# Designing a minibinder against a ferric uptake regulation protein

Target, the ferric uptake regulation protein from Alphaproteobacteria: MDQAAGRLAEQGGRMTPVRRRTLEILLESHRAMGAYEVLDRLAAEGFGHQPPVAYRALEFLVDHGLAHRLQRLNAFAACLHPGHDHAPAFLICRTCGTLAELPAAPVRSALADLAAETGFAVERVTIEALGLCPACAEARTGAGA

Starting binder, 67 residues: SRRIRRFGRRVMRKVRSGELSQDQAVFVNWDRKEEFLRDPSVDLSPEEIENAFFSILDEVWEYFRSQ

The target site combined helical residues, including Tyr36, Pro51, Pro52, Tyr55, Arg56, Glu59 and Asp63, with strand residues such as Arg69, Asn74 and Phe76. The binder faced it with its second and third helices. All structures and binding outcomes here were predictions from modeled interfaces, not measurements. Each mutant was built on the running best and compared with it, and substitutions always refer to the binder.

## 1. Q22R and E34K

Binder Gln22 rested against target Tyr36, and Glu34, also in helix 2, only grazed target Arg124. With Q22R and E34K applied, predicted binding was enhanced, and both were carried forward.

Arg22 stayed against Tyr36, while Lys34 formed salt bridges with target Glu59 and Asp63. Elsewhere, binder Asn51 lost its hydrogen bond to target Arg56, and binder Asp58 left target Pro52. Placing a positive charge beside two acids was the likeliest benefit, although neither substitution was tested alone.

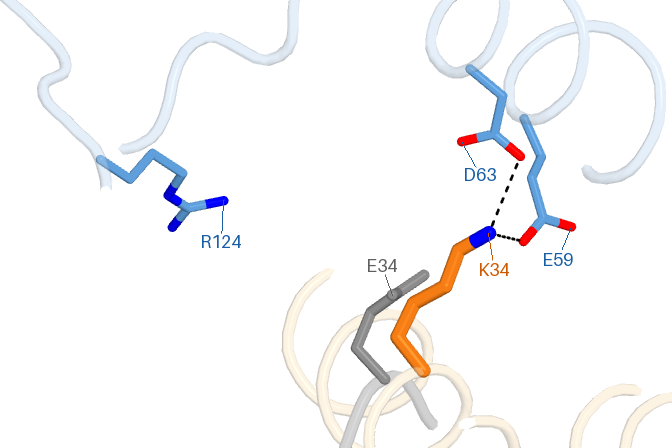
E34K with target Glu59, Asp63 and Arg124, showing the old side chain in gray, the new one in orange and target residues in blue. Dashes in these pictures mark polar contacts in a single prediction; a bond that most other predictions lack is treated as absent in the text.

## 2. Q24K

Binder Gln24, in helix 2, lay against target Asn74. In this model, Q24K appeared to leave the binder no better or worse at binding, and it was not kept.

Lys24 made the same contact and found no acidic partner, so its charge probably added little. A salt bridge between binder Glu50 and target Arg56 disappeared without evident cost.

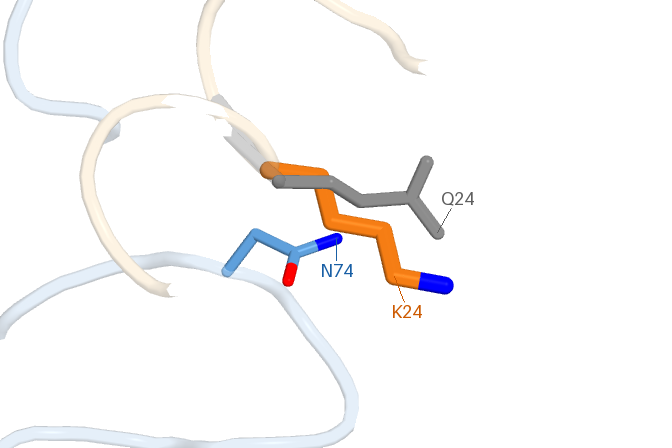
Q24K beside target Asn74.

## 3. F27I

Binder Phe27, in helix 2, packed against target Arg69, Leu70, Gln71, Asn74, Ala75 and Phe76. The prediction was that, if F27I were made, the binder would bind far worse, so Phe27 stayed.

Ile27 retained only Arg69 and Asn74, and the binder's Glu50 salt bridge was again lost. Isoleucine is hydrophobic too, but its shorter, branched side chain apparently could not cover the surface that the flat ring had.

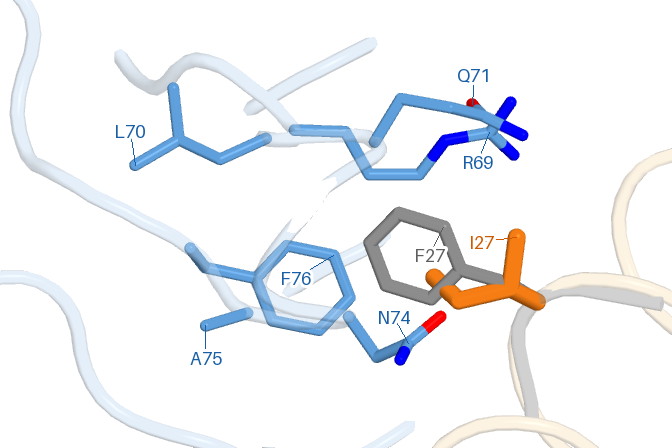
F27I with target Arg69, Leu70, Gln71, Asn74, Ala75 and Phe76.

## 4. K34H, L57Y and V60Y

Binder Lys34 paired with target Glu59 and Asp63. In helix 3, Leu57 leaned on target Tyr55 and Val60 brushed target Tyr36. It seemed from the model that this mutant bound less strongly than the running best, and it was dropped.

His34 hardly reached Glu59. Tyr57 added target Pro52 to the Tyr55 contact, while Tyr60 remained peripheral. Binder Phe64 gained contact with target Tyr36 as binder Trp61 lost it, and the Glu50 salt bridge broke. Histidine is short and mostly neutral, so the missing salt bridges at 34 were a plausible cause, though the tyrosines may have contributed.

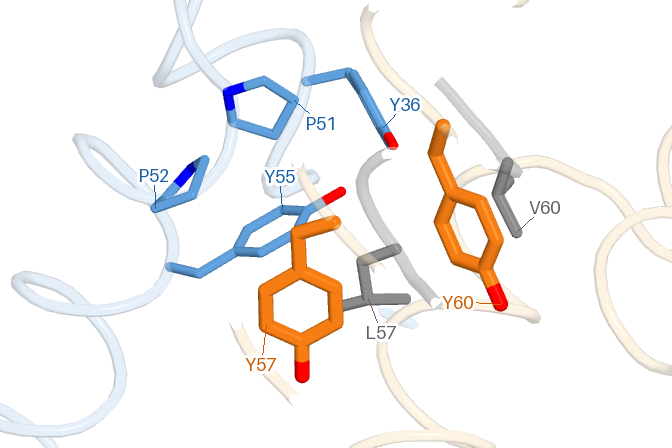
L57Y and V60Y with target Tyr36, Pro51, Pro52 and Tyr55.

## 5. D23I and W61D

Binder Asp23, in helix 2, lightly touched target Gly34, Ala35, Tyr36 and Asn74. Trp61, in helix 3, packed against target Tyr36 and Pro51. With D23I and W61D applied, predicted binding was sharply reduced, and both were discarded.

The model could not place the binder reliably, leaving no contacts to interpret. Replacing a large indole with a small acid probably stripped away hydrophobic packing, but D23I could also have been responsible.

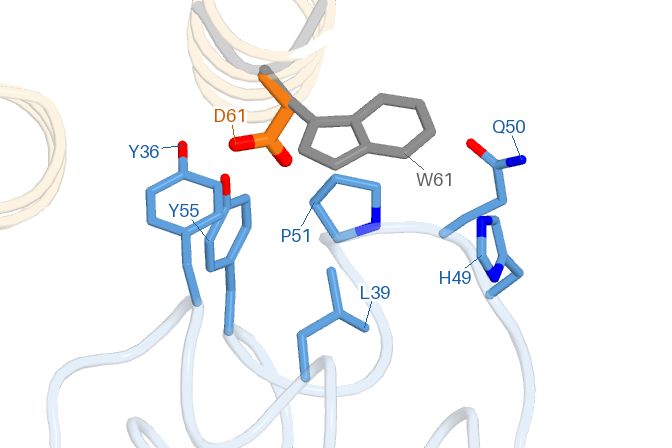
W61D, overlaid on the earlier pose, with target Tyr36, Leu39, His49, Gln50, Pro51 and Tyr55.

## 6. F54Y and L57D

In helix 3, binder Phe54 lay against target Tyr55 and Arg56, and Leu57 against Tyr55. In this model, F54Y and L57D appeared to leave binding about where it was, and the running best stood.

Tyr54 packed against target Pro52 and Arg56 and hydrogen-bonded to Glu59. Asp57 still touched Tyr55, and the binder's Glu50 salt bridge was lost. Either these positions tolerated polar groups or a gain at one offset a loss at the other.

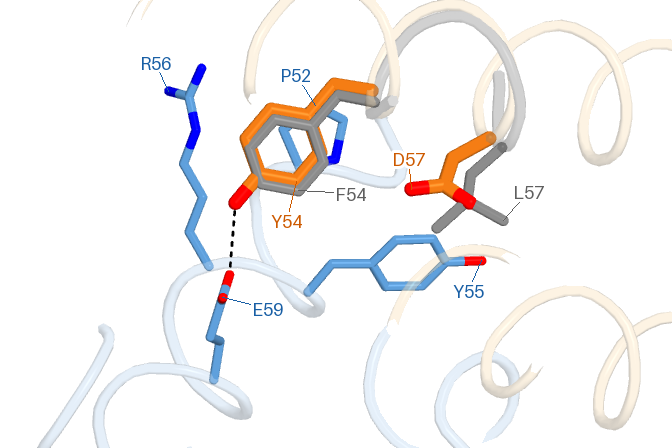
F54Y and L57D with target Pro52, Tyr55, Arg56 and Glu59.

## 7. D31W

Binder Asp31, in helix 2, formed a salt bridge with target Arg69. If D31W were made, the binder was expected to bind much worse, and the mutant was set aside.

No dependable binding arrangement emerged. Tryptophan removed the negative charge and added considerable bulk, and either could have disturbed the fit around Arg69, which binder Phe27 and Trp30 also contacted.

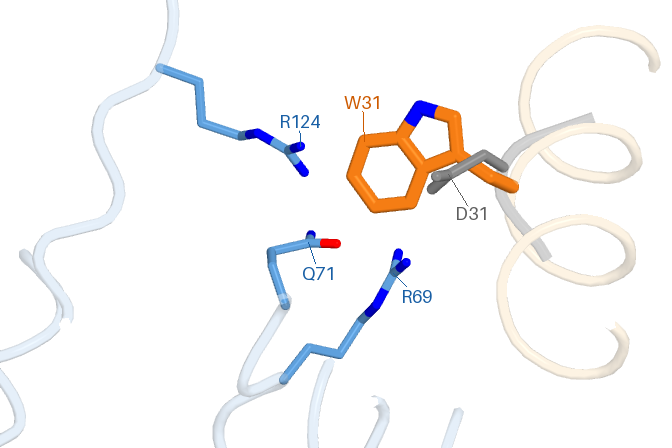
D31W, overlaid on the earlier pose, with target Arg69, Gln71 and Arg124.

## 8. W30L, D31N and W61S

Binder Trp30, in helix 2, packed against target Leu58, Glu59, Val62, Arg69 and Phe76. Asp31 paired with target Arg69, and Trp61 covered target Tyr36 and Pro51. It seemed that this mutant bound far less strongly than the running best in the prediction, so it went no further.

The binder's position became uncertain. Losing two large rings and a charge together probably removed too much of the interface, and the blame could not be divided.

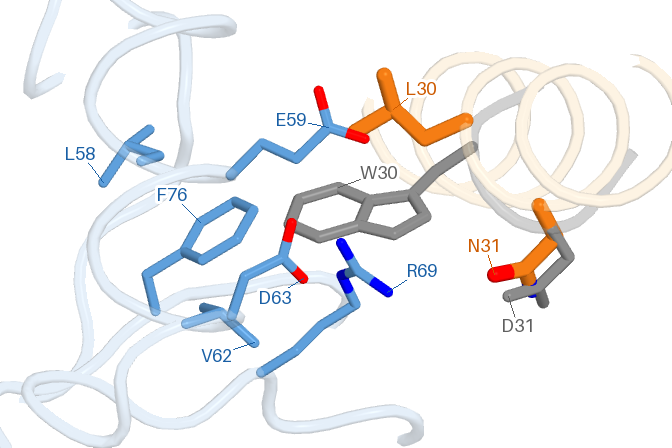
W30L and D31N with target Leu58, Glu59, Val62, Asp63, Arg69 and Phe76.

## 9. F27Q and W30Y

Binder Phe27 and Trp30 covered adjoining target surfaces, sharing Arg69 and Phe76. With F27Q and W30Y applied, computed binding was greatly reduced, and neither was retained.

The model settled on no trustworthy complex. Glutamine offered no ring and tyrosine a smaller, hydroxyl-bearing one, so the pair presumably covered this patch poorly. F27I had already suggested that position 27 was sensitive.

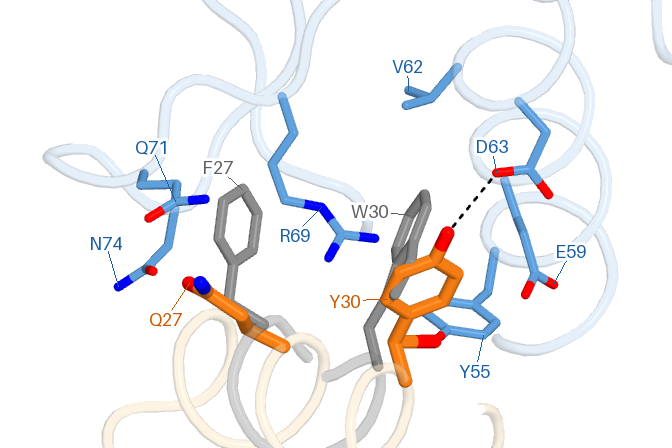
W30Y and F27Q with target Tyr55, Glu59, Val62, Asp63, Arg69, Gln71 and Asn74.

## 10. D23Q, K34R and E50Y

Binder Asp23 skimmed target Gly34, Ala35, Tyr36 and Asn74. Lys34 paired with target Glu59 and Asp63, and Glu50, in helix 3, with target Arg56. In this model, the three substitutions appeared to leave the binder far worse at binding, and the mutant was rejected.

Without a reliable structure, the cause stayed open. K34R preserved the charge, and the Glu50 salt bridge had vanished harmlessly before. Suspicion therefore fell on the longer side chain at 23 or the bulky ring at 50.

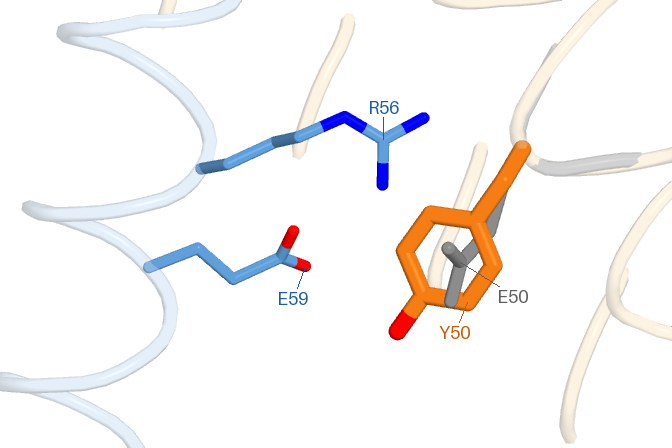
E50Y, overlaid on the earlier pose, with target Arg56 and Glu59.

## 11. F27A, D31N and L57H

Binder Phe27 spread across the target surface from Arg69 to Phe76, Asp31 paired with target Arg69, and Leu57 touched target Tyr55. If these substitutions were made, the binder was predicted to bind much worse, so all were dropped.

The binder could not be docked with confidence. Alanine removed even more of the side chain at 27 than isoleucine had, which might have sufficed, though the neutralized Asp31 and the histidine could have added to the damage.

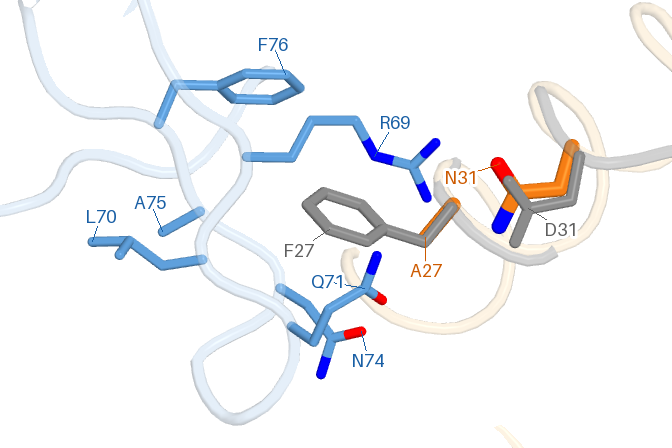
F27A and D31N, overlaid on the earlier pose, with target Arg69, Leu70, Gln71, Asn74, Ala75 and Phe76.

## 12. F27Y

This substitution added only a hydroxyl to binder Phe27, whose ring lay against target Arg69, Leu70, Gln71, Asn74, Ala75 and Phe76. It seemed from the model that the F27Y mutant bound far less strongly than the running best, and phenylalanine remained.

No convincing placement was found, so an aromatic ring alone was not enough. The hydroxyl may have lacked room or been buried without a hydrogen-bonding partner.

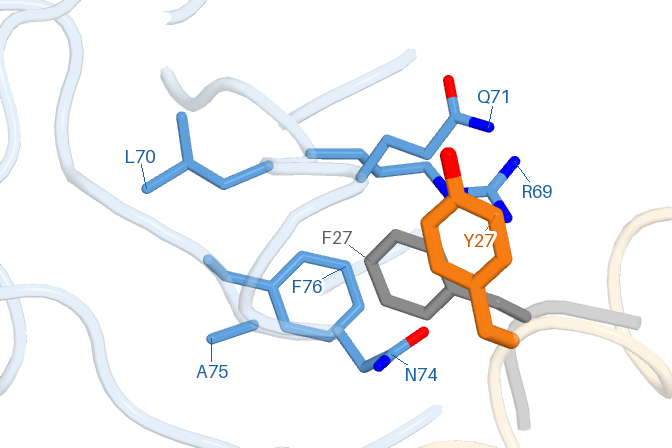
F27Y with target Arg69, Leu70, Gln71, Asn74, Ala75 and Phe76.

## 13. K34R, F36I and F54V

Binder Lys34 bridged to target Glu59 and Asp63. Binder Phe36, in helix 2, had no consistent target contact, and Phe54 rested on target Tyr55 and Arg56. With K34R, F36I and F54V applied, predicted binding was enhanced, and this mutant became the running best.

Arg34 kept both salt bridges and also packed against Glu59. Ile36 stayed out of the interface, and Val54 touched target Pro52 in place of the earlier partners. Arginine's broad charged group may have suited the two acids, but its share of the gain was not isolated. Its acceptance here suggested that D23Q or E50Y had been the problem in mutant 10.

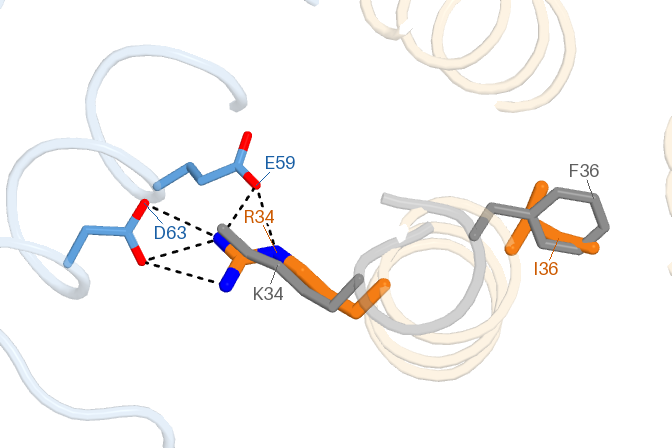
K34R and F36I with target Glu59 and Asp63.

## 14. W30Y and W61L

Binder Trp30 packed against target Glu59, Val62, Arg69 and Phe76, and Trp61 against target Tyr36 and Pro51. In this model, W30Y and W61L appeared to leave the binder much worse at binding, and both tryptophans stayed.

The modeled complex was too uncertain to read. The replacements were aromatic or hydrophobic, yet both were smaller, which suggested that at least one position needed the full indole surface.

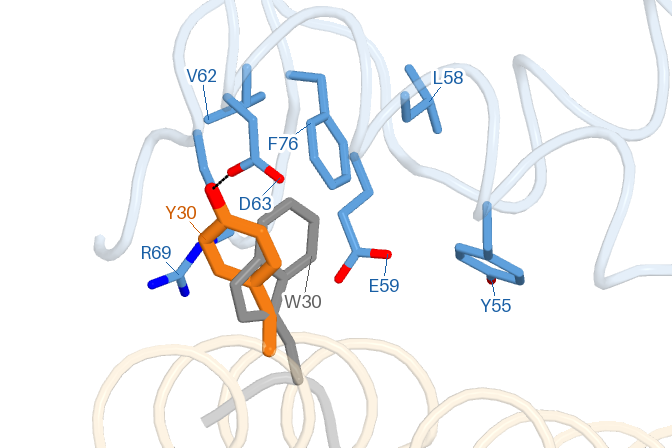
W30Y with target Tyr55, Leu58, Glu59, Val62, Asp63, Arg69 and Phe76.

## 15. N51D

Binder Asn51, in helix 3, made only glancing contact with target Arg56. If N51D were made, the binder was expected to bind about equally well, and the substitution was not adopted.

Asp51 did form a salt bridge with Arg56. The attraction may have merely repaid the cost of drawing the charges out of water, consistent with the seemingly dispensable bridge from binder Glu50 to the same arginine.

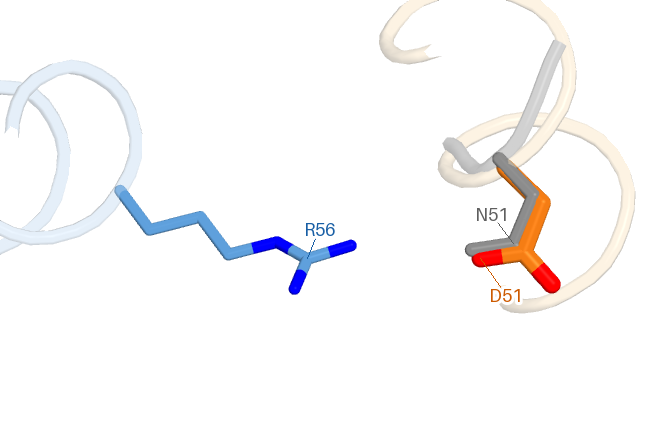
N51D beside target Arg56.

## 16. K33R

Binder Lys33, in helix 2, hydrogen-bonded to target Tyr55 and formed a salt bridge with target Glu59. It seemed that the K33R mutant bound less strongly than the running best in the prediction, so lysine was kept.

Arg33 preserved both interactions and added packing against Tyr55. The contacts did not explain the decline.

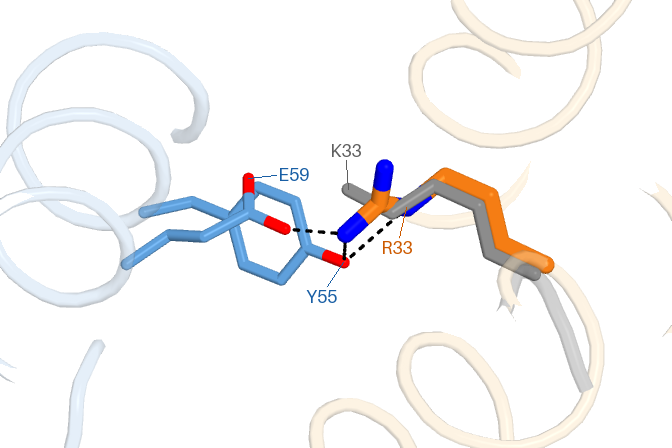
K33R with target Tyr55 and Glu59.

## 17. D58M

Binder Asp58, in helix 3, just reached target Pro51. With D58M applied, computed binding was enhanced, and the substitution was carried forward.

Met58 packed against target Gln50, Pro51 and Pro52. Binder Val54 lost contact with Pro52, while binder Asp23 regained a hydrogen bond to the backbone of target Ala35. A flexible, nonpolar side chain probably suited the proline rings better than a short acid did.

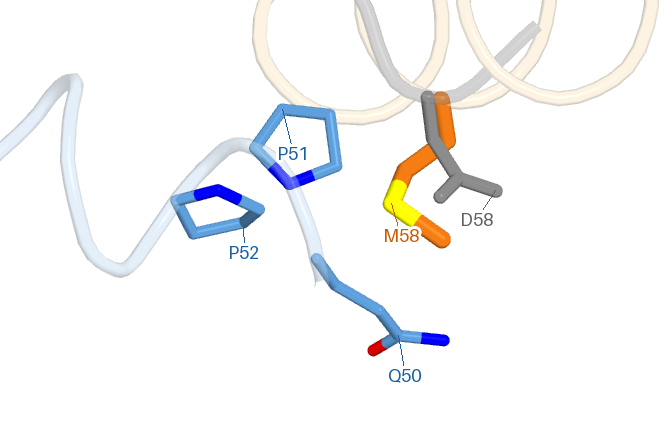
D58M with target Gln50, Pro51 and Pro52.

## The final design

Mutant 17 was the best overall: SRRIRRFGRRVMRKVRSGELSRDQAVFVNWDRKREILRDPSVDLSPEEIENAFVSILMEVWEYFRSQ

It differed from the start by Q22R, E34R, F36I, F54V and D58M. Its predicted binding was far better, and its interface was modeled with confidence.

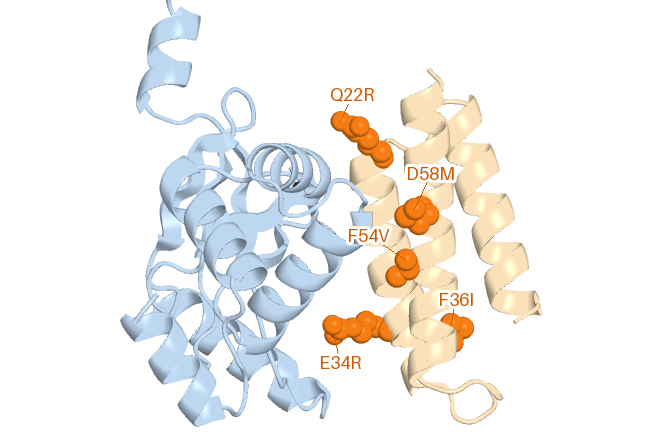
The final complex, with the target in pale blue, the binder in pale orange and side chains that differ from the start as orange spheres.

## What this target wants from a binder

The predictions favored an aromatic core. The clearest requirement was binder Phe27 against the target surface from Arg69 to Phe76, where both isoleucine and tyrosine fared badly. Binder Trp30 beside target Val62 and Phe76, and Trp61 against target Tyr36 and Pro51, also looked worth preserving, although they were only changed in combination.

Around that core, the predictions favored lysine at binder position 33 and lysine or arginine at 34, facing the target's acidic Glu59 and Asp63. They also favored Asp31 opposite target Arg69 and methionine at 58 against target Pro51 and Pro52. Binder Asp23, which ended up hydrogen-bonded to the backbone of target Ala35 and Tyr36, looked safest left alone, though it too was never changed by itself.

Binder positions 24, 51, 54 and 57 appeared more forgiving, and an extra salt bridge to target Arg56 brought no predicted gain. The predictions argued against shrinking the core rings, adding bulk at 31, and assuming that conservative swaps such as F27Y or K33R would be harmless.